Engineer: The target is the bifunctional protein PyrR, and the binder is a 72-residue minibinder.

Target sequence: MQNLTLLDGQKFQITIQRLCHQLIENHNDFSNSVIIGIQPRGIALSKRIAEELKKIMPKAEINHGNLDITFYRDDFRRGDSPLLPNSTQIDFIIEGKKVILIDDVLWTGRTIRAAMDAMLAFGRPAKVELLVLVDRRYSRQLPIEPDYIGIKVDSISSQKVVVSWKELDTEDKVILISDNKK

Starting binder: SEAEDAREVARVVQEFLEEVAALPDKDPRKANRILQAVVRRHPGLSKKVRKRVFSLSNQVIQRLLKEMVANQ

Where does the binder sit?

Analyst: Its second and third helices cover a site combining helical target residues, including Phe71, Ala121 and Phe122, with loop residues such as Glu61 and the stretch from Thr88 to Glu95. All structures and outcomes here are computed, with no experiment behind them. Each mutant is made from and compared with the incumbent, the best design so far.

Engineer: What does p.Pro28Ile do? The binder's Pro28, in helix 2, only grazes target Ala121.

Analyst: The mutant ranks far worse, and no reliable bound arrangement is predicted. So faint a contact does not explain the drop; proline may matter for the local backbone shape.

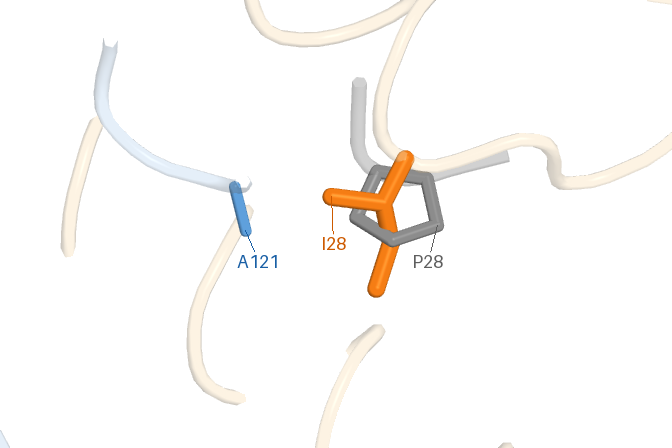
Binder p.Pro28Ile near target Ala121, overlaid on the incumbent's pose, with the old side chain gray, the new one orange and target residues blue. Each close-up shows one of several predicted models, with close polar atoms joined by dashes; the discussion ignores those that don't recur across predictions.

Engineer: How about p.Ser55Leu with p.Lys66Tyr, in helix 3? Ser55 rests against target Asp91, and Lys66 against target Phe71 and Phe76.

Analyst: Predicted binding is reduced. Both new side chains keep those partners, and Leu55 adds target Gln89. Nearby contacts rearrange, with the hydrogen bond to the target's Thr88 backbone passing from binder Gln59 to Gln62. The added bulk may disturb how the helix sits, but neither mutation can be blamed alone.

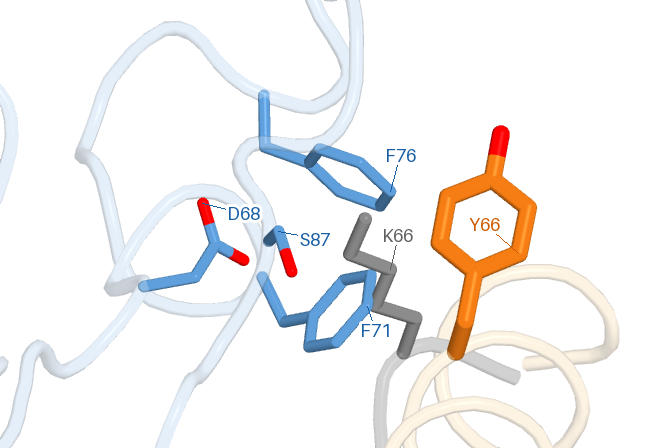
Binder p.Lys66Tyr with target Asp68, Phe71, Phe76 and Ser87.

Engineer: In binder helix 2, Arg29 lies against target Leu120. What happens with p.Arg29Leu?

Analyst: Predicted affinity decreases sharply, and the binder cannot be placed with confidence. Although its partner is hydrophobic, this position may need arginine's reach or its charged tip.

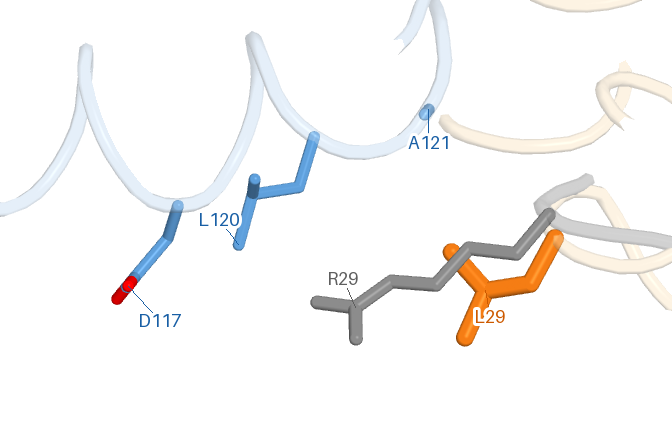
Binder p.Arg29Leu overlaid on the incumbent's pose, beside target Asp117, Leu120 and Ala121.

Engineer: And p.Pro28Met, at the proline that brushes target Ala121?

Analyst: It ranks far worse, with no dependable pose. A flexible side chain fares as poorly as a branched one, which suggests that proline's compact ring or backbone constraint is what counts.

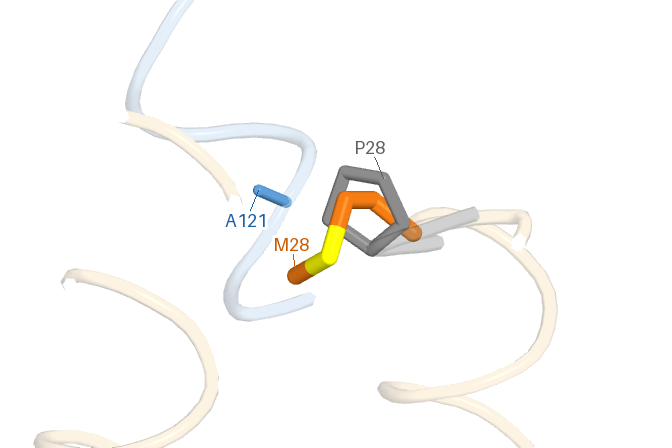
Binder p.Pro28Met near target Ala121, overlaid on the incumbent's pose.

Engineer: Near the end of binder helix 3, Ala70 just reaches target Phe76. What about p.Ala70Leu?

Analyst: Predicted binding is greatly reduced, and the docking becomes uncertain. Leucine may be too large for this spot, though there are no trustworthy contacts to confirm that.

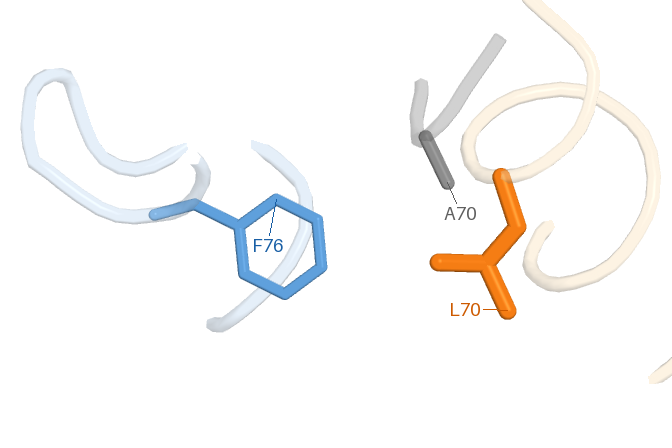
Binder p.Ala70Leu beside target Phe76.

Engineer: Take p.Phe54Trp with p.Ile61Pro, both in helix 3. Phe54 lies on the target's Asp91, Phe92 and Ile93, and Ile61 on its Ala121 and Phe122.

Analyst: The pair ranks far worse and yields no convincing complex. Proline inside a helix removes a backbone hydrogen bond, and tryptophan could crowd the target loop. Either might be responsible.

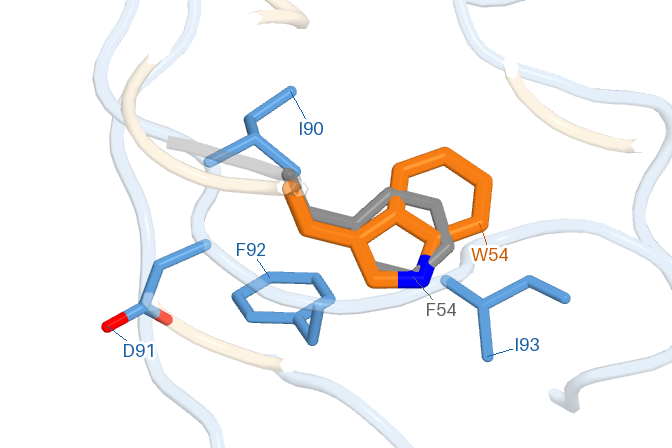
Binder p.Phe54Trp overlaid on the incumbent's pose, with target Ile90 through Ile93.

Engineer: What does p.Phe54His do alone, at that same loop contact?

Analyst: There is a large decrease in predicted affinity, and the binder's placement is unreliable. Histidine keeps a ring but is smaller and more polar, so the loop probably needs more hydrophobic surface than it offers.

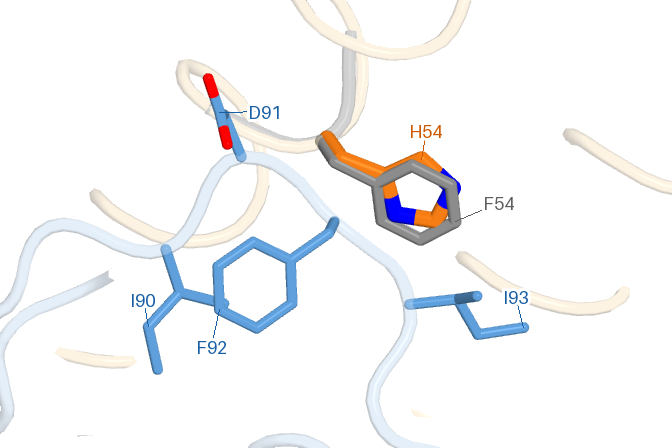
Binder p.Phe54His overlaid on the incumbent's pose, with target Ile90 through Ile93.

Engineer: And p.Arg29Ala, replacing the arginine that meets target Leu120?

Analyst: This one ranks worse. Ala29 has no lasting contact with the target. Since leucine is no substitute either, arginine's length and polar end together seem to suit the position.

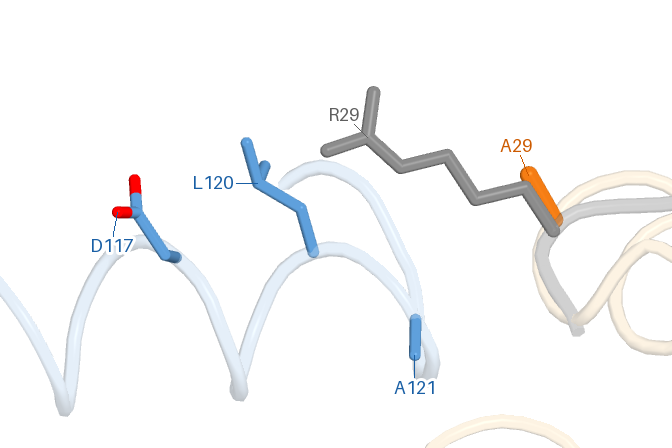
Binder p.Arg29Ala with target Asp117, Leu120 and Ala121.

Engineer: Consider p.Asn32Tyr in helix 2 with p.Asn58Gln in helix 3. Both asparagines touch target Phe122. Asn32 hydrogen-bonds to its backbone, and Asn58 to the backbone of target Ile90.

Analyst: Predicted binding is reduced, so the starting design remains the incumbent. Tyr32 touches target Thr88 and Phe122 without the hydrogen bond, while Gln58 keeps its bond but leaves Phe122. The binder shifts: its Arg29 moves from target Leu120 to Phe71, its Arg33 bonds to the target backbone, and its Gln36 loses target Glu95. The short amides probably help set the alignment, though their separate roles are unresolved.

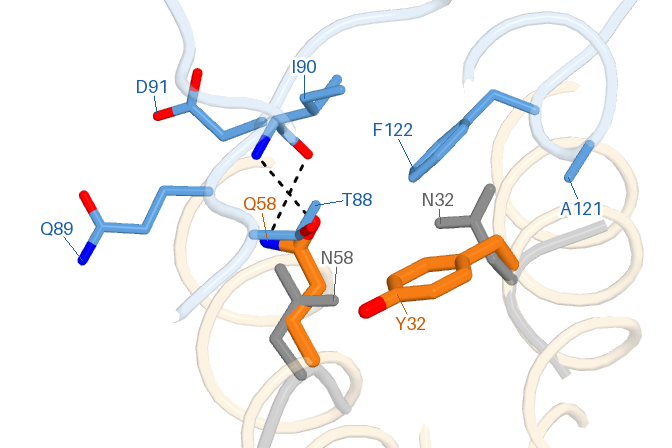
Binder p.Asn32Tyr and p.Asn58Gln near target Thr88, Ile90 and Phe122, with the old binder overlaid on the new pose.

Engineer: What about p.Phe54Tyr with p.Gln62Ala? Phe54 covers target Asp91 through Ile93. Gln62, also in helix 3, touches target Thr88 and Phe122 and hydrogen-bonds to the threonine.

Analyst: The mutant ranks better and becomes the incumbent, carrying both mutations forward. Tyr54 and Ala62 sit against the same residues as before, and the hydrogen bond is gone, so it appears dispensable. Tyrosine retains the large ring and alanine favors a helix, but the contacts do not reveal which mutation helps.

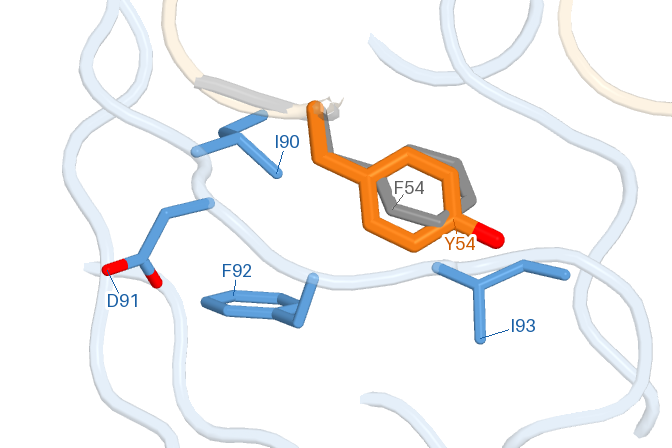
Binder p.Phe54Tyr against target Ile90, Asp91, Phe92 and Ile93.

Engineer: In binder helix 2, Gln36 touches target Glu95 and hydrogen-bonds to it. How does p.Gln36Leu fare?

Analyst: Predicted affinity increases, and the mutation is kept. Leu36 gives up the hydrogen bond, stays against Glu95 and also reaches target Ile93. Covering that hydrophobic side chain is probably worth more than a polar bond that competes with water.

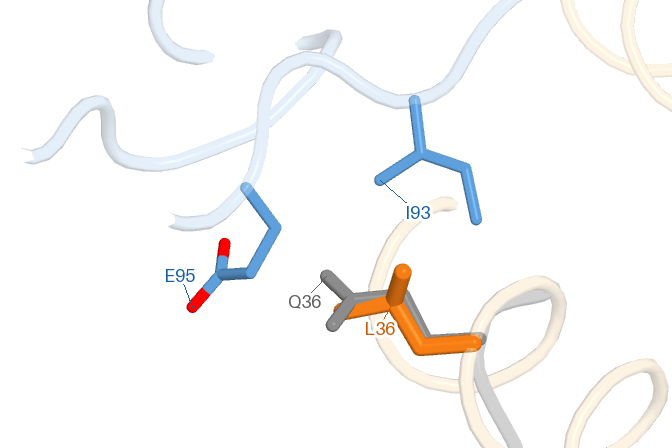
Binder p.Gln36Leu with target Ile93 and Glu95.

Engineer: And p.Tyr54Ile, where the tyrosine lies along target Asp91, Phe92 and Ile93?

Analyst: Predicted binding is improved, making this the incumbent. Ile54 has the same partners, so an aromatic ring is unnecessary. A compact, fully nonpolar side chain may fit the loop more closely, which would also agree with histidine's poor showing.

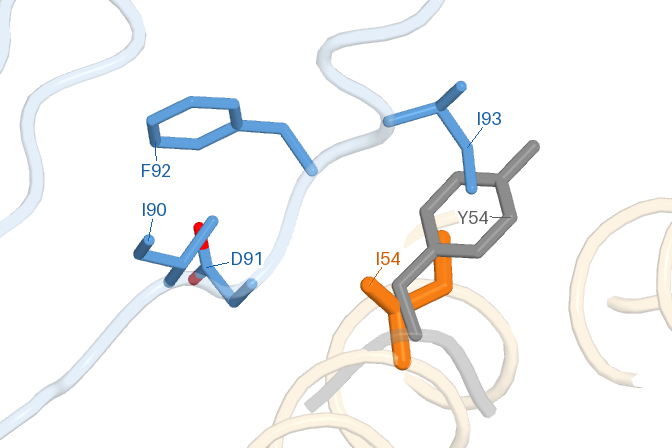
Binder p.Tyr54Ile against target Ile90, Asp91, Phe92 and Ile93.

Engineer: Take p.Lys51Thr with p.Ala70Thr, in helix 3. Lys51 forms salt bridges with target Glu61 and Asp91, leans on the latter, and hydrogen-bonds to target Asn63. Ala70 has no consistent contact in this incumbent.

Analyst: Predicted binding is essentially unchanged, and neither mutation is kept. Thr51 still touches Asp91 but loses the polar bonds. Thr70 meets target Phe76, and binder Arg29 gains a salt bridge to target Asp117. The gains may offset the losses, or the lysine's bonds may contribute less than they appear to.

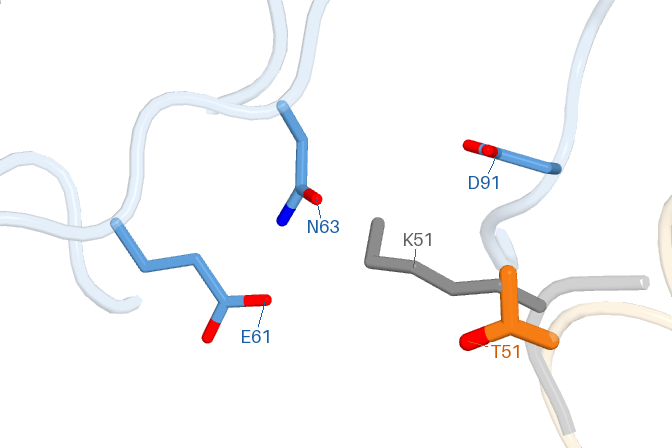
Binder p.Lys51Thr with target Glu61, Asn63 and Asp91.

Engineer: What does p.Ile61Pro do by itself? Ile61 sits against target Ala121 and Phe122.

Analyst: It ranks far worse. Pro61 keeps both partners, but farther along the helix, binder Leu65 trades target Phe71 for Tyr72, and binder Val69 trades Tyr72 for Phe76. The binder's Arg29 also comes near the like charge of target Arg124. Proline probably distorts helix 3 and displaces the contacts beyond it.

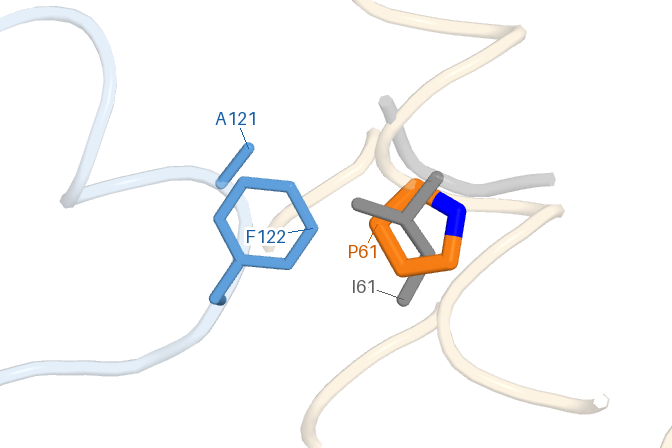
Binder p.Ile61Pro beside target Ala121 and Phe122.

Engineer: In the same helix, Leu65 nestles among target Phe71, Ala118 and Ala121. What about p.Leu65Val?

Analyst: Predicted affinity decreases. Val65 loses those partners and touches target Tyr72 instead. Binder Val69 moves from Tyr72 to Phe76, and binder Pro28 comes away from Ala121. Valine is likely too short to fill the space that leucine occupies.

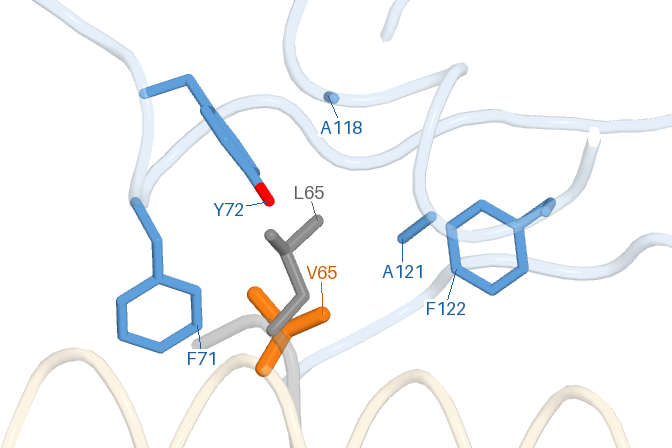
Binder p.Leu65Val with target Phe71, Tyr72, Ala118, Ala121 and Phe122.

Engineer: And p.Leu36Val with p.Lys51Leu? Leu36 contacts target Ile93 and Glu95, while Lys51 bonds to target Glu61, Asn63 and Asp91.

Analyst: Predicted binding is greatly reduced. Val36 retains only Ile93, and Leu51 merely rests on Asp91. Shorter reach at 36 and a greasy side chain among acidic residues could both hurt. The lost salt bridges alone are a doubtful explanation, since the Thr51 mutant also lacks them and holds its rank.

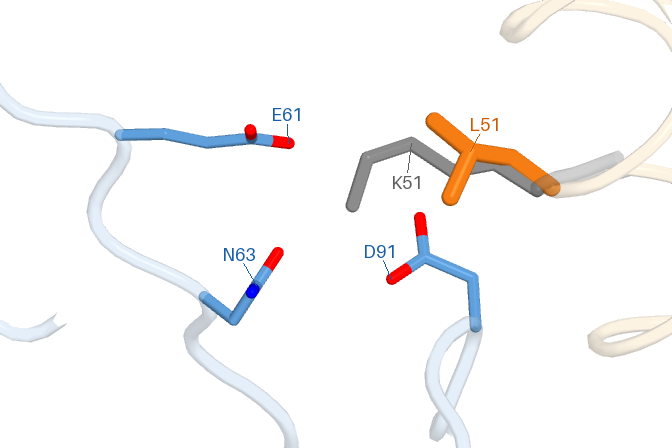
Binder p.Lys51Leu with target Glu61, Asn63 and Asp91.

Engineer: Which design ranks best overall?

Analyst: The one carrying p.Gln36Leu, p.Phe54Ile and p.Gln62Ala. It ranks far better than the start, and its interface is predicted with confidence.

Final binder: SEAEDAREVARVVQEFLEEVAALPDKDPRKANRILLAVVRRHPGLSKKVRKRVISLSNQVIARLLKEMVANQ

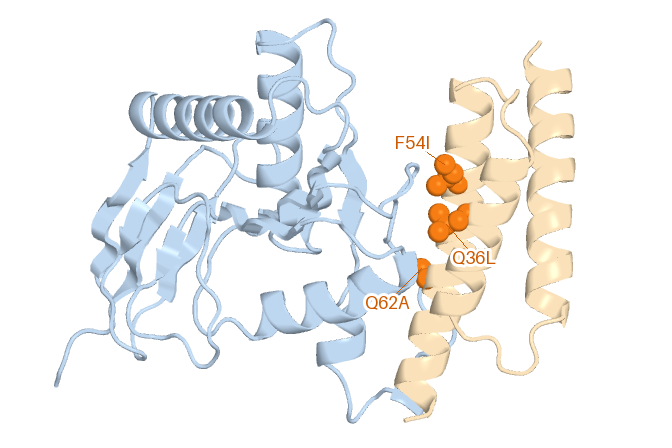
The final complex, with the target pale blue, the binder pale orange and the side chains from p.Gln36Leu, p.Phe54Ile and p.Gln62Ala as orange spheres.

Engineer: So what does this target want from a binder?

Analyst: The predictions favor well-sized aliphatic side chains on intact helices. Binder Leu36 and Ile54 cover the target loop around Ile93, while binder Ile61 and Leu65 cover the helical patch formed by target Phe71, Ala118, Ala121 and Phe122.

Around that core, they favor keeping the binder's Pro28 and Arg29, along with Asn32 and Asn58, which bond to the target backbone but are only assessed as a pair. Alanine suffices at 62. Lys51 complements target Glu61 and Asp91, although threonine is tolerated there alongside Thr70.

They argue against proline at 61, histidine at 54, valine at 65, larger hydrophobic residues at 28, leucine at 29 or 70, and the combinations of Leu55 with Tyr66 and Val36 with Leu51. Extra hydrophobicity appears to help where it fits around target Ile93, and often costs predicted affinity elsewhere.